Target, a non-specific serine/threonine protein kinase from Pooideae: MATGSNSSSQESKQPGPELPKQLPFDFLKKITNDFGQDRKISGSPFGTLYKGIVPDDGRVIAVKKLQENAPMPADKQFNREVQNVMSLKHDNIVELVGFCCETQKKLVQFDKRYIQADITESLICYEYLPNGSLQENLFEPKGSTKPEIGWDVRFKIIKGICQGLRFLHKLDIPIVHMDLKPENILLDANMVPKIADFALSRVFGQEQTRLCTQTVVGS

Starting binder, a 68-residue minibinder: SRSRELLAFVRDAARGPFGDPEASEQLLNIIFQIILSLFGVDSLARLSRGPRPYTREEVEAAFDALLS

The predicted pose of the binder on its target:
Amino acid sequence: MATGSNSSSQESKQPGPELPKQLPFDFLKKITNDFGQDRKISGSPFGTLYKGIVPDDGRVIAVKKLQENAPMPADKQFNREVQNVMSLKHDNIVELVGFCCETQKKLVQFDKRYIQADITESLICYEYLPNGSLQENLFEPKGSTKPEIGWDVRFKIIKGICQGLRFLHKLDIPIVHMDLKPENILLDANMVPKIADFALSRVFGQEQTRLCTQTVVGS
Amino acid sequence: SRSRELLAFVRDAARGPFGDPEASEQLLNIIFQIILSLFGVDSLARLSRGPRPYTREEVEAAFDALLS
């Protein structure tokens, strides 16, 4: 977060939420330590989530690197996830803070020959949520989610999920998540639930616009 | 009363933008399964080729039992 350069700045009110930024691949590679195993938060057939530590201010973000061989093509997943949620701001929706879709030409070995192939890296960046998923908190509970947490926290989680869904369904162009489950409910430091993973979400009343072209040459 | 208030939030969330009551009931059932997991009553079996939909009466009765 930028601070005032001299005394207390005229911008005393914090600015509204910023729109997600297109981020360079090399930047995301750097902050995740080359997508190192020590930065891995979780993995799935759709992609791997990494912890990214921004060097300038130490801010932590979650970097999702989409899987090339996913059950859904990476460009389709990227477009659904980014386009559907890039401007959403709600306490119970995971905030998308950045994205990357870059095509690189690389020489690869194929059948004893080197050929030039286009390799597209598709990454989606979210706020980092330190308490992980609801699934992790329910089924691997070495922590605090059970005997010490009263019914009030459980109600807060349910209420928050419902408030997030209501927000999505009452948008001018409604969004339906389509993949709601405990793995897709993340918890912040205060155990506030946030709905995540909009890869399968659907927008009612509108065809989706492409943000990332297919893997053909020329972006 | 807390169960009734929470159930109202669940019903509102489950309505969605659907015009199809069956689709709304399916979403209600998904939310309900998450609720049961949260309250430690996750022995709910999923039957047949998908979870059998719960009626509104069944959901309300389960809420009352969980909160009693």

The site is largely helical. The target's Trp151, Phe155, Ile158 and Leu165 offer hydrophobic surface, with Arg154, Arg166 and His169 alongside and a loop carrying Leu180 to Pro182. The binder meets it mainly with helices 1 and 2; residues numbered above 68 are always the target's. Nothing here has been assayed: all structures and effects on binding are a model's predictions.

## Phenylalanine at 38

In helix 2, the binder's Leu38 rests against the target's Leu134, Ile157 and Ile158. What does phenylalanine in place of Leu38 do? The mutant is inferior by the score and is set aside. It has no reliable pose, perhaps because a rigid ring fits poorly among these side chains.

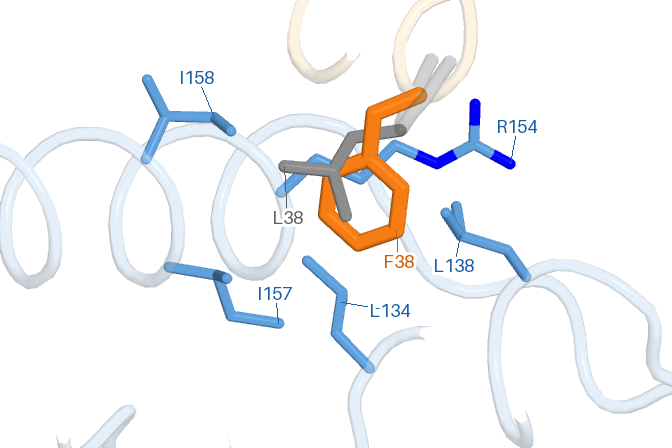
Phenylalanine (orange) in place of Leu38 (gray), with the target's Leu134, Ile157 and Ile158 among the residues in blue. Only one of the repeated predictions is pictured each time, with dashes for its possible hydrogen bonds; some don't hold up in repeat predictions, and the text doesn't count them.

## Serine at 38

And serine in place of Leu38, facing the same three residues? By the score it is about level, so the start remains the current lead. Ser38 touches only Arg154, and the binder shifts. Its Gln26 gains hydrogen bonds to the backbone of Met178 and Leu180, which may offset the lost packing.

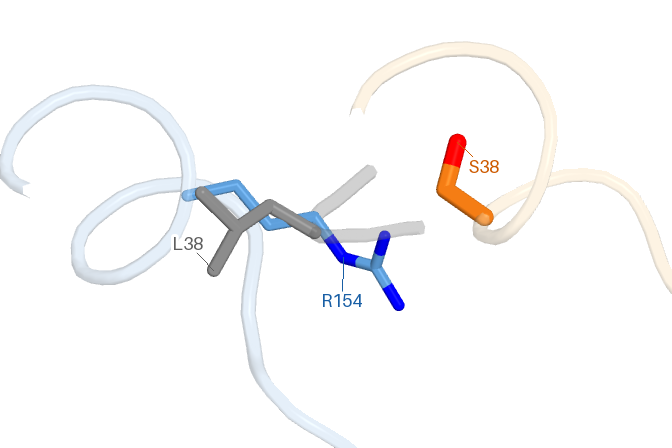
Serine in place of Leu38 near the target's Arg154, with the old binder overlaid on the new pose.

## Isoleucine at 59

Val59, in helix 4, has no lasting contact with the target. Does isoleucine in place of Val59 matter? This mutant is superior by the score and becomes the current lead. Ile59 also stays off the target, though the binder's Phe9 gains Cys162. Any benefit is probably indirect, perhaps through packing within the binder.

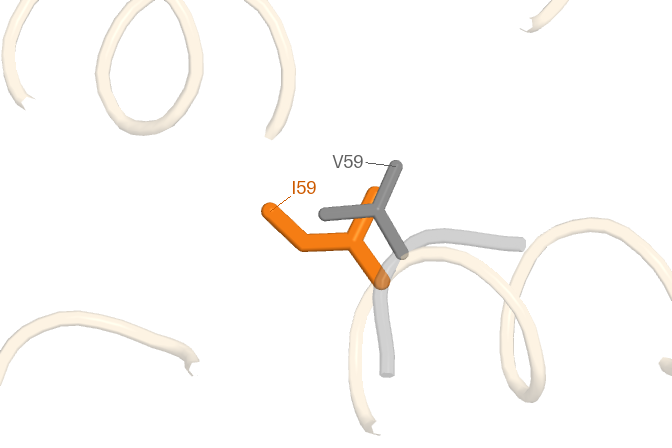
Isoleucine in place of Val59, with no target residue near enough to draw.

## Leucine at 34

Ile34 of helix 2 lies against the target's Leu180, Lys181 and Pro182. How does leucine in place of Ile34 fare? The score finds it inferior, and isoleucine stays. Leu34 trades Lys181 for Ile161, which hardly explains the result. Branching next to the backbone, which leucine lacks, may matter here.

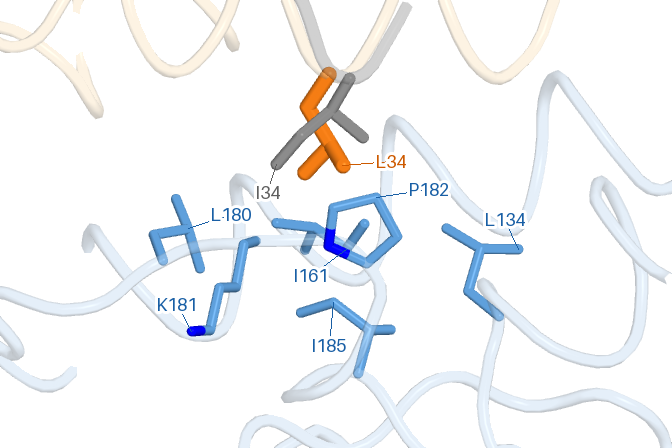
Leucine in place of Ile34, with the target's Ile161, Leu180, Lys181 and Pro182.

## Histidine at 27

Leu27, also in helix 2, only grazes His169 and Leu180. What comes of histidine in place of Leu27? The mutant is far inferior by the score and is dropped. No dependable pose emerges. Such light contacts explain little; leucine may be supporting the binder's own fold.

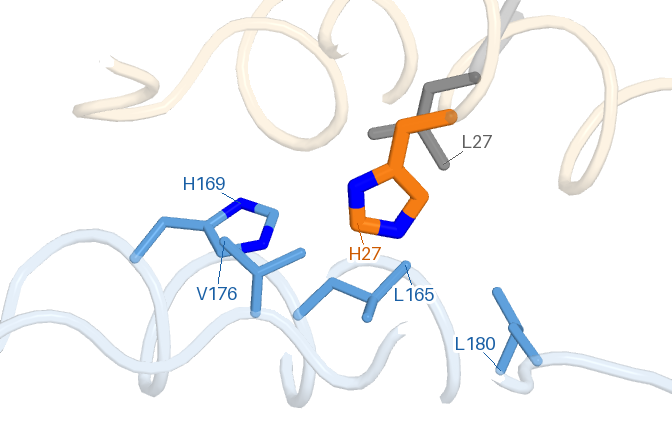
Histidine in place of Leu27, near the target's Leu165, His169, Val176 and Leu180.

## Histidine at 38

In the current lead, Leu38 touches Leu134, Arg154, Ile157 and Ile158, with a backbone hydrogen bond to Arg154. What about histidine in place of Leu38? It is inferior by the score, so leucine remains. The binder shifts, and His38 meets only Trp151 and Arg154. As with phenylalanine, a ring seems awkward here.

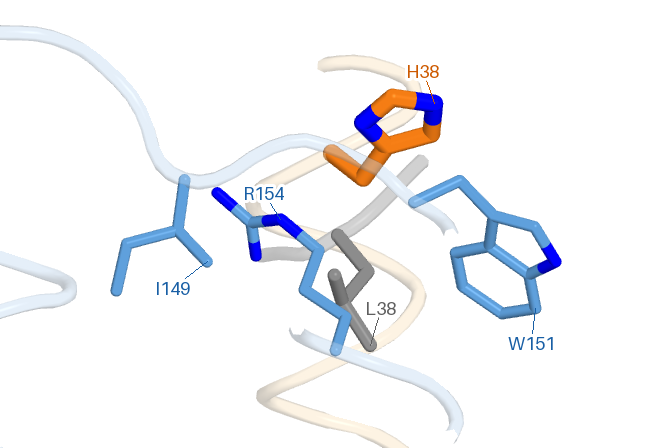
Histidine in place of Leu38 by the target's Trp151 and Arg154, with the old binder overlaid on the new pose.

## Arginine at 39

Phe39 of helix 2 nestles among Trp151, Arg154, Phe155 and Ile158. What follows from arginine in place of Phe39? By the score, the mutant is far inferior and goes no further. The pose moves, leaving Arg39 just brushing Glu148. A positive charge probably suits neither the hydrophobic patch nor Arg154.

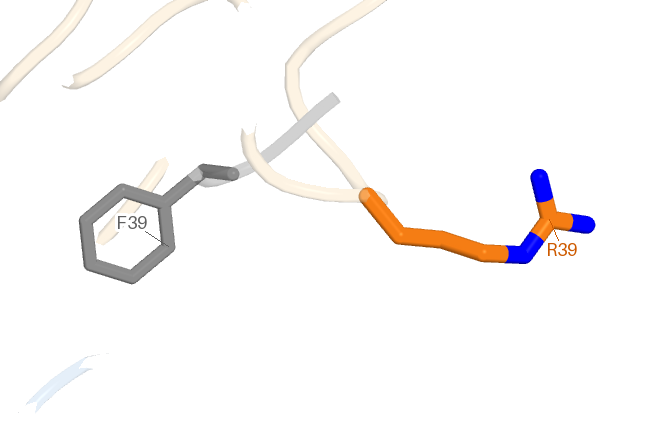
Arginine in place of Phe39, with the old binder overlaid on the new pose and no target residue near enough to draw.

## Alanine at 39

How does alanine in place of Phe39 sit with those four target residues? It too is far inferior by the score, and Phe39 stays. Ala39 makes only a backbone hydrogen bond to Arg154. A methyl group presumably cannot cover the surface the ring did.

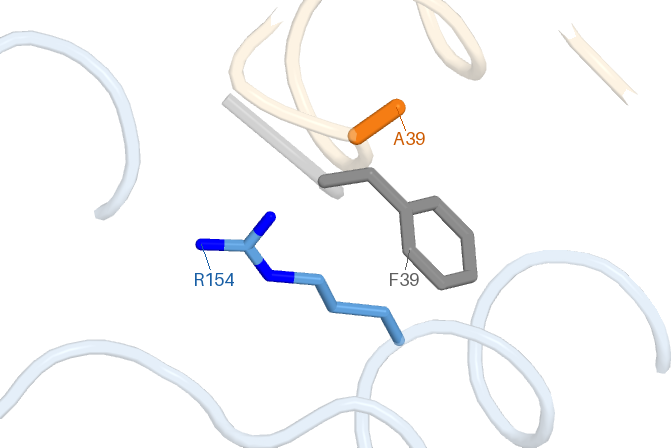
Alanine in place of Phe39 by the target's Arg154, with the old binder overlaid on the new pose.

## Isoleucine at 38

Leu38 still contacts Leu134, Arg154, Ile157 and Ile158. What does isoleucine in place of Leu38 bring? The score rates it superior, and it joins Ile59 in the current lead. Ile38 loses Ile157 but keeps the rest, including the backbone hydrogen bond. With no contact added, a better-fitting shape is the plausible reason.

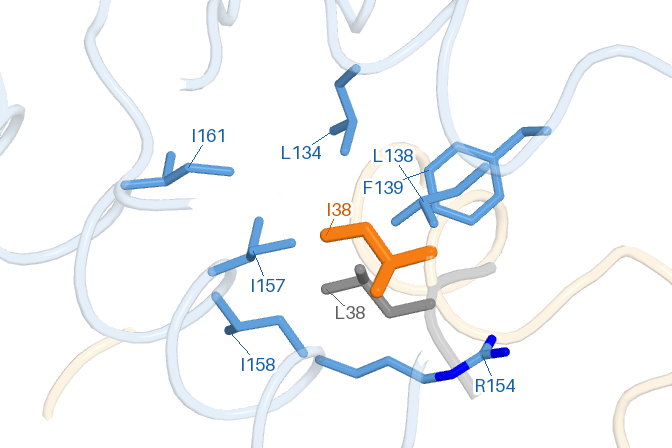
Isoleucine in place of Leu38, with the target's Leu134, Arg154, Ile157 and Ile158.

## Valine at 66

Near the end of helix 4, Leu66 skims Trp151. What happens with valine in place of Leu66? The mutant is inferior by the score and is not kept. Val66 holds no regular contact, although the binder's Leu67 picks up Trp151. Valine's shorter reach or weaker preference for helices may be responsible.

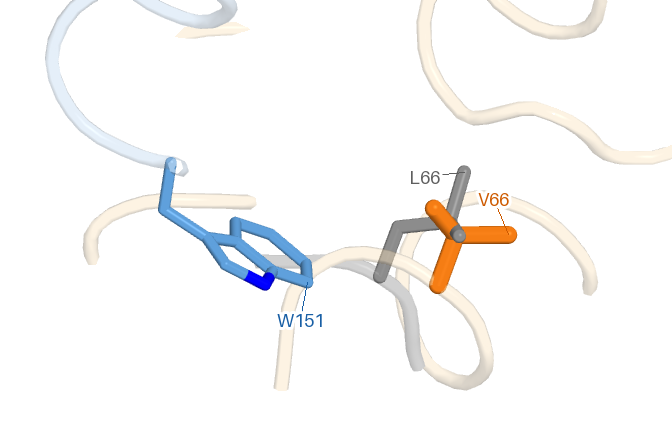
Valine in place of Leu66, near the target's Trp151.

## Glutamine at 30

Ile30 of helix 2 leans on Leu180. How does glutamine in place of Ile30 compare? It comes out inferior by the score, leaving the current lead unchanged. Gln30 still touches Leu180, so the contacts give no explanation; a polar side chain may simply suit this spot less well.

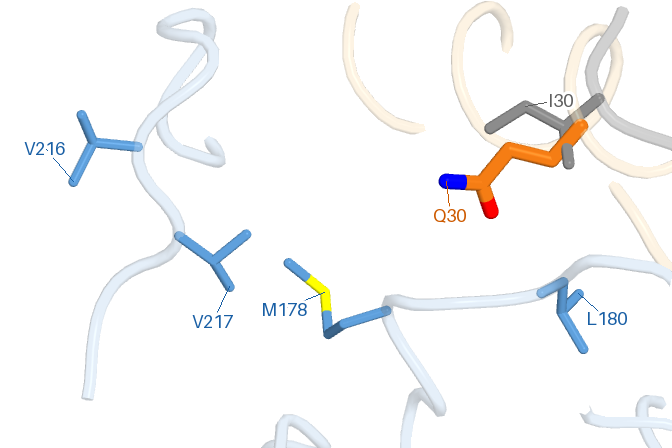
Glutamine in place of Ile30, with the target's Met178, Leu180, Val216 and Val217.

## Leucine at 39

With Phe39 against Trp151, Arg154, Phe155 and Ile158, what does leucine in place of Phe39 give? The mutant is inferior by the score, so the ring stays. Leu39 keeps all these partners except Arg154. The penalty is milder than for alanine or arginine, suggesting that hydrophobic bulk supplies part of what is needed and a broad aromatic face the rest.

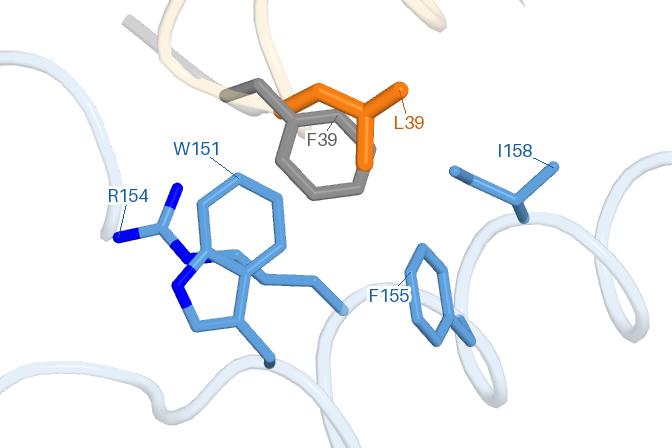
Leucine in place of Phe39, with the target's Trp151, Arg154, Phe155 and Ile158.

## Histidine at 27, alongside Ile38

With Ile38 present, Leu27 grazes only His169. What does histidine in place of Leu27 do now? Again it is far inferior by the score and is discarded. The pose is once more uncertain, suggesting that the difficulty lies with the polar ring at this position in either background.

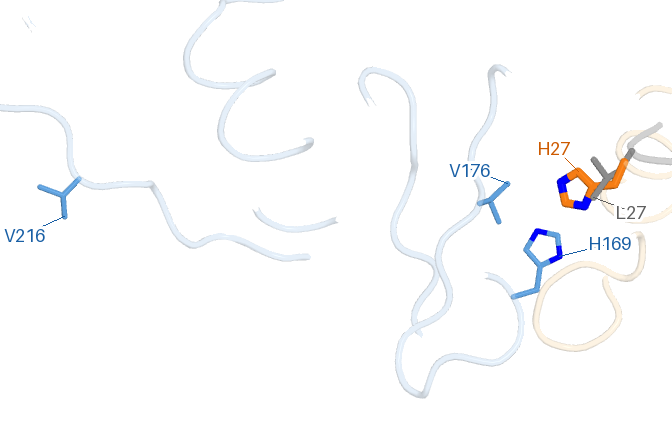
Histidine in place of Leu27, near the target's His169, Val176 and Val216.

## Threonine at 34

Ile34 still sits on Leu180, Lys181 and Pro182. What of threonine in place of Ile34? Superior by the score, this mutant becomes the current lead. Thr34 retains only Leu180, and the binder shifts: its Ile38 reaches Pro182, Leu27 settles on His169 and Ala13 meets Arg166, while some other helix 1 contacts lapse. Threonine keeps the early branch that leucine lacks, and its smaller size may permit the new seating.

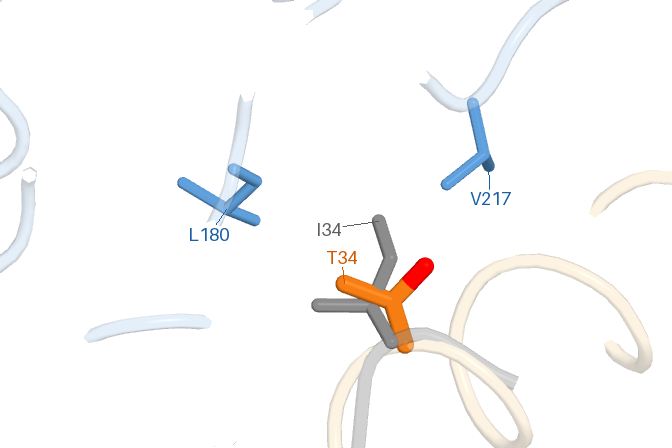
Threonine in place of Ile34 by the target's Leu180 and Val217, with the old binder overlaid on the new pose.

## Arginine at 30

In this pose, Ile30 has no consistent target contact. What results from arginine in place of Ile30? The score judges it far inferior, and isoleucine stays. Arg30 merely skims Met178, Asp179 and Leu180, and the binder's Arg2 loses Trp151. The contacts say little, but as with glutamine, losing hydrophobic character seems costly.

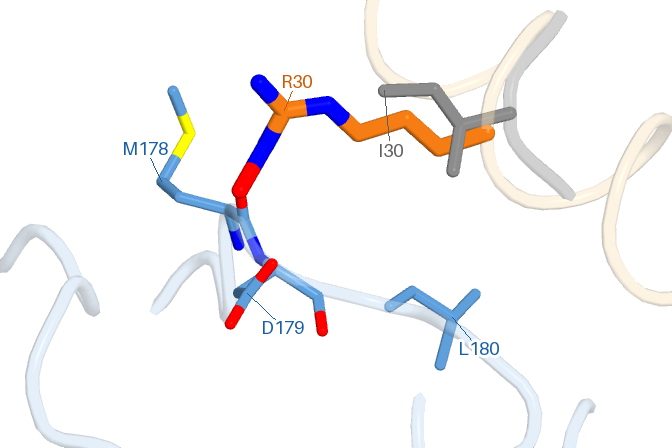
Arginine in place of Ile30 near the target's Met178, Asp179 and Leu180, with the old binder overlaid on the new pose.

## Glutamine at 67

Leu67 of helix 4 presses against Arg154 and Phe155. How does glutamine in place of Leu67 perform? By the score it is inferior, and it is not adopted. Gln67 touches Trp151 instead, probably because an amide is a poorer partner for Phe155.

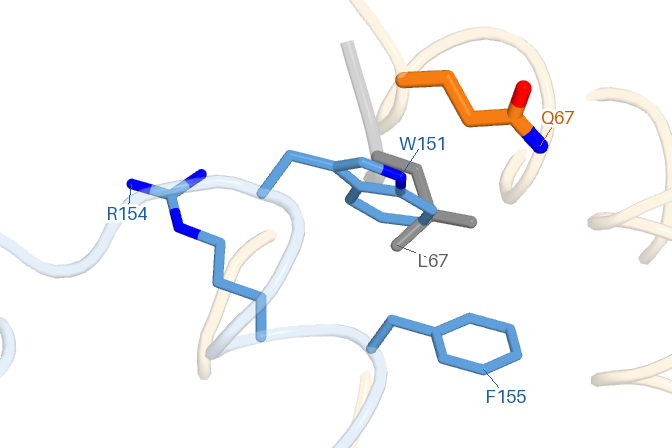
Glutamine in place of Leu67, with the target's Trp151, Arg154 and Phe155.

## What the target wants

The best design carries Thr34, Ile38 and Ile59. It is far superior to the start by the score, and its interface is predicted with confidence.

Final binder: SRSRELLAFVRDAARGPFGDPEASEQLLNIIFQTILSIFGVDSLARLSRGPRPYTREEIEAAFDALLS

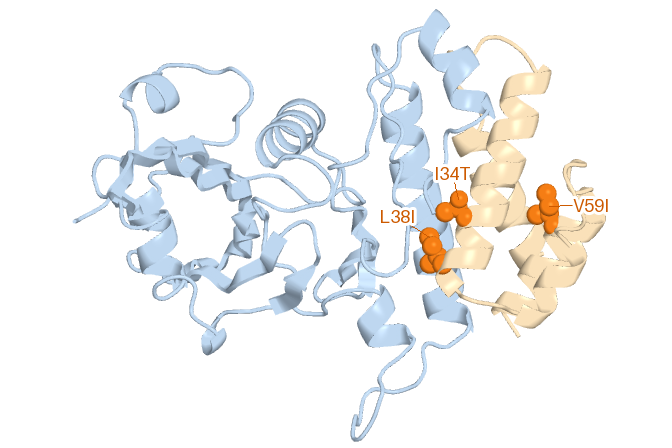
The whole final complex, with the target pale blue, the binder pale orange and the changed side chains as orange spheres.

The predictions favor a mostly hydrophobic face on helix 2. Its clearest need is a large aromatic at 39, where phenylalanine finally lies against the target's Leu138, Arg154, Ile157 and Ile158. Isoleucine is preferred at 38, by Lys181 and Pro182, and small, branched threonine at 34, on Leu180. Leu27 and Ile30 are best left hydrophobic despite their sparse contacts.

Helix 4 does best with leucines at 66 and 67, near Arg154, Phe155 and Ile158, and isoleucine at 59, off the interface. Helix 1, never varied, lays Leu6 and Phe9 along the target's helix and pairs Asp12 with Arg166 and Lys170 in salt bridges.

For predicted binding, avoid rings at 38, smaller or charged side chains at 39, leucine at 34, valine at 66, and polar replacements at 27, 30 and 67.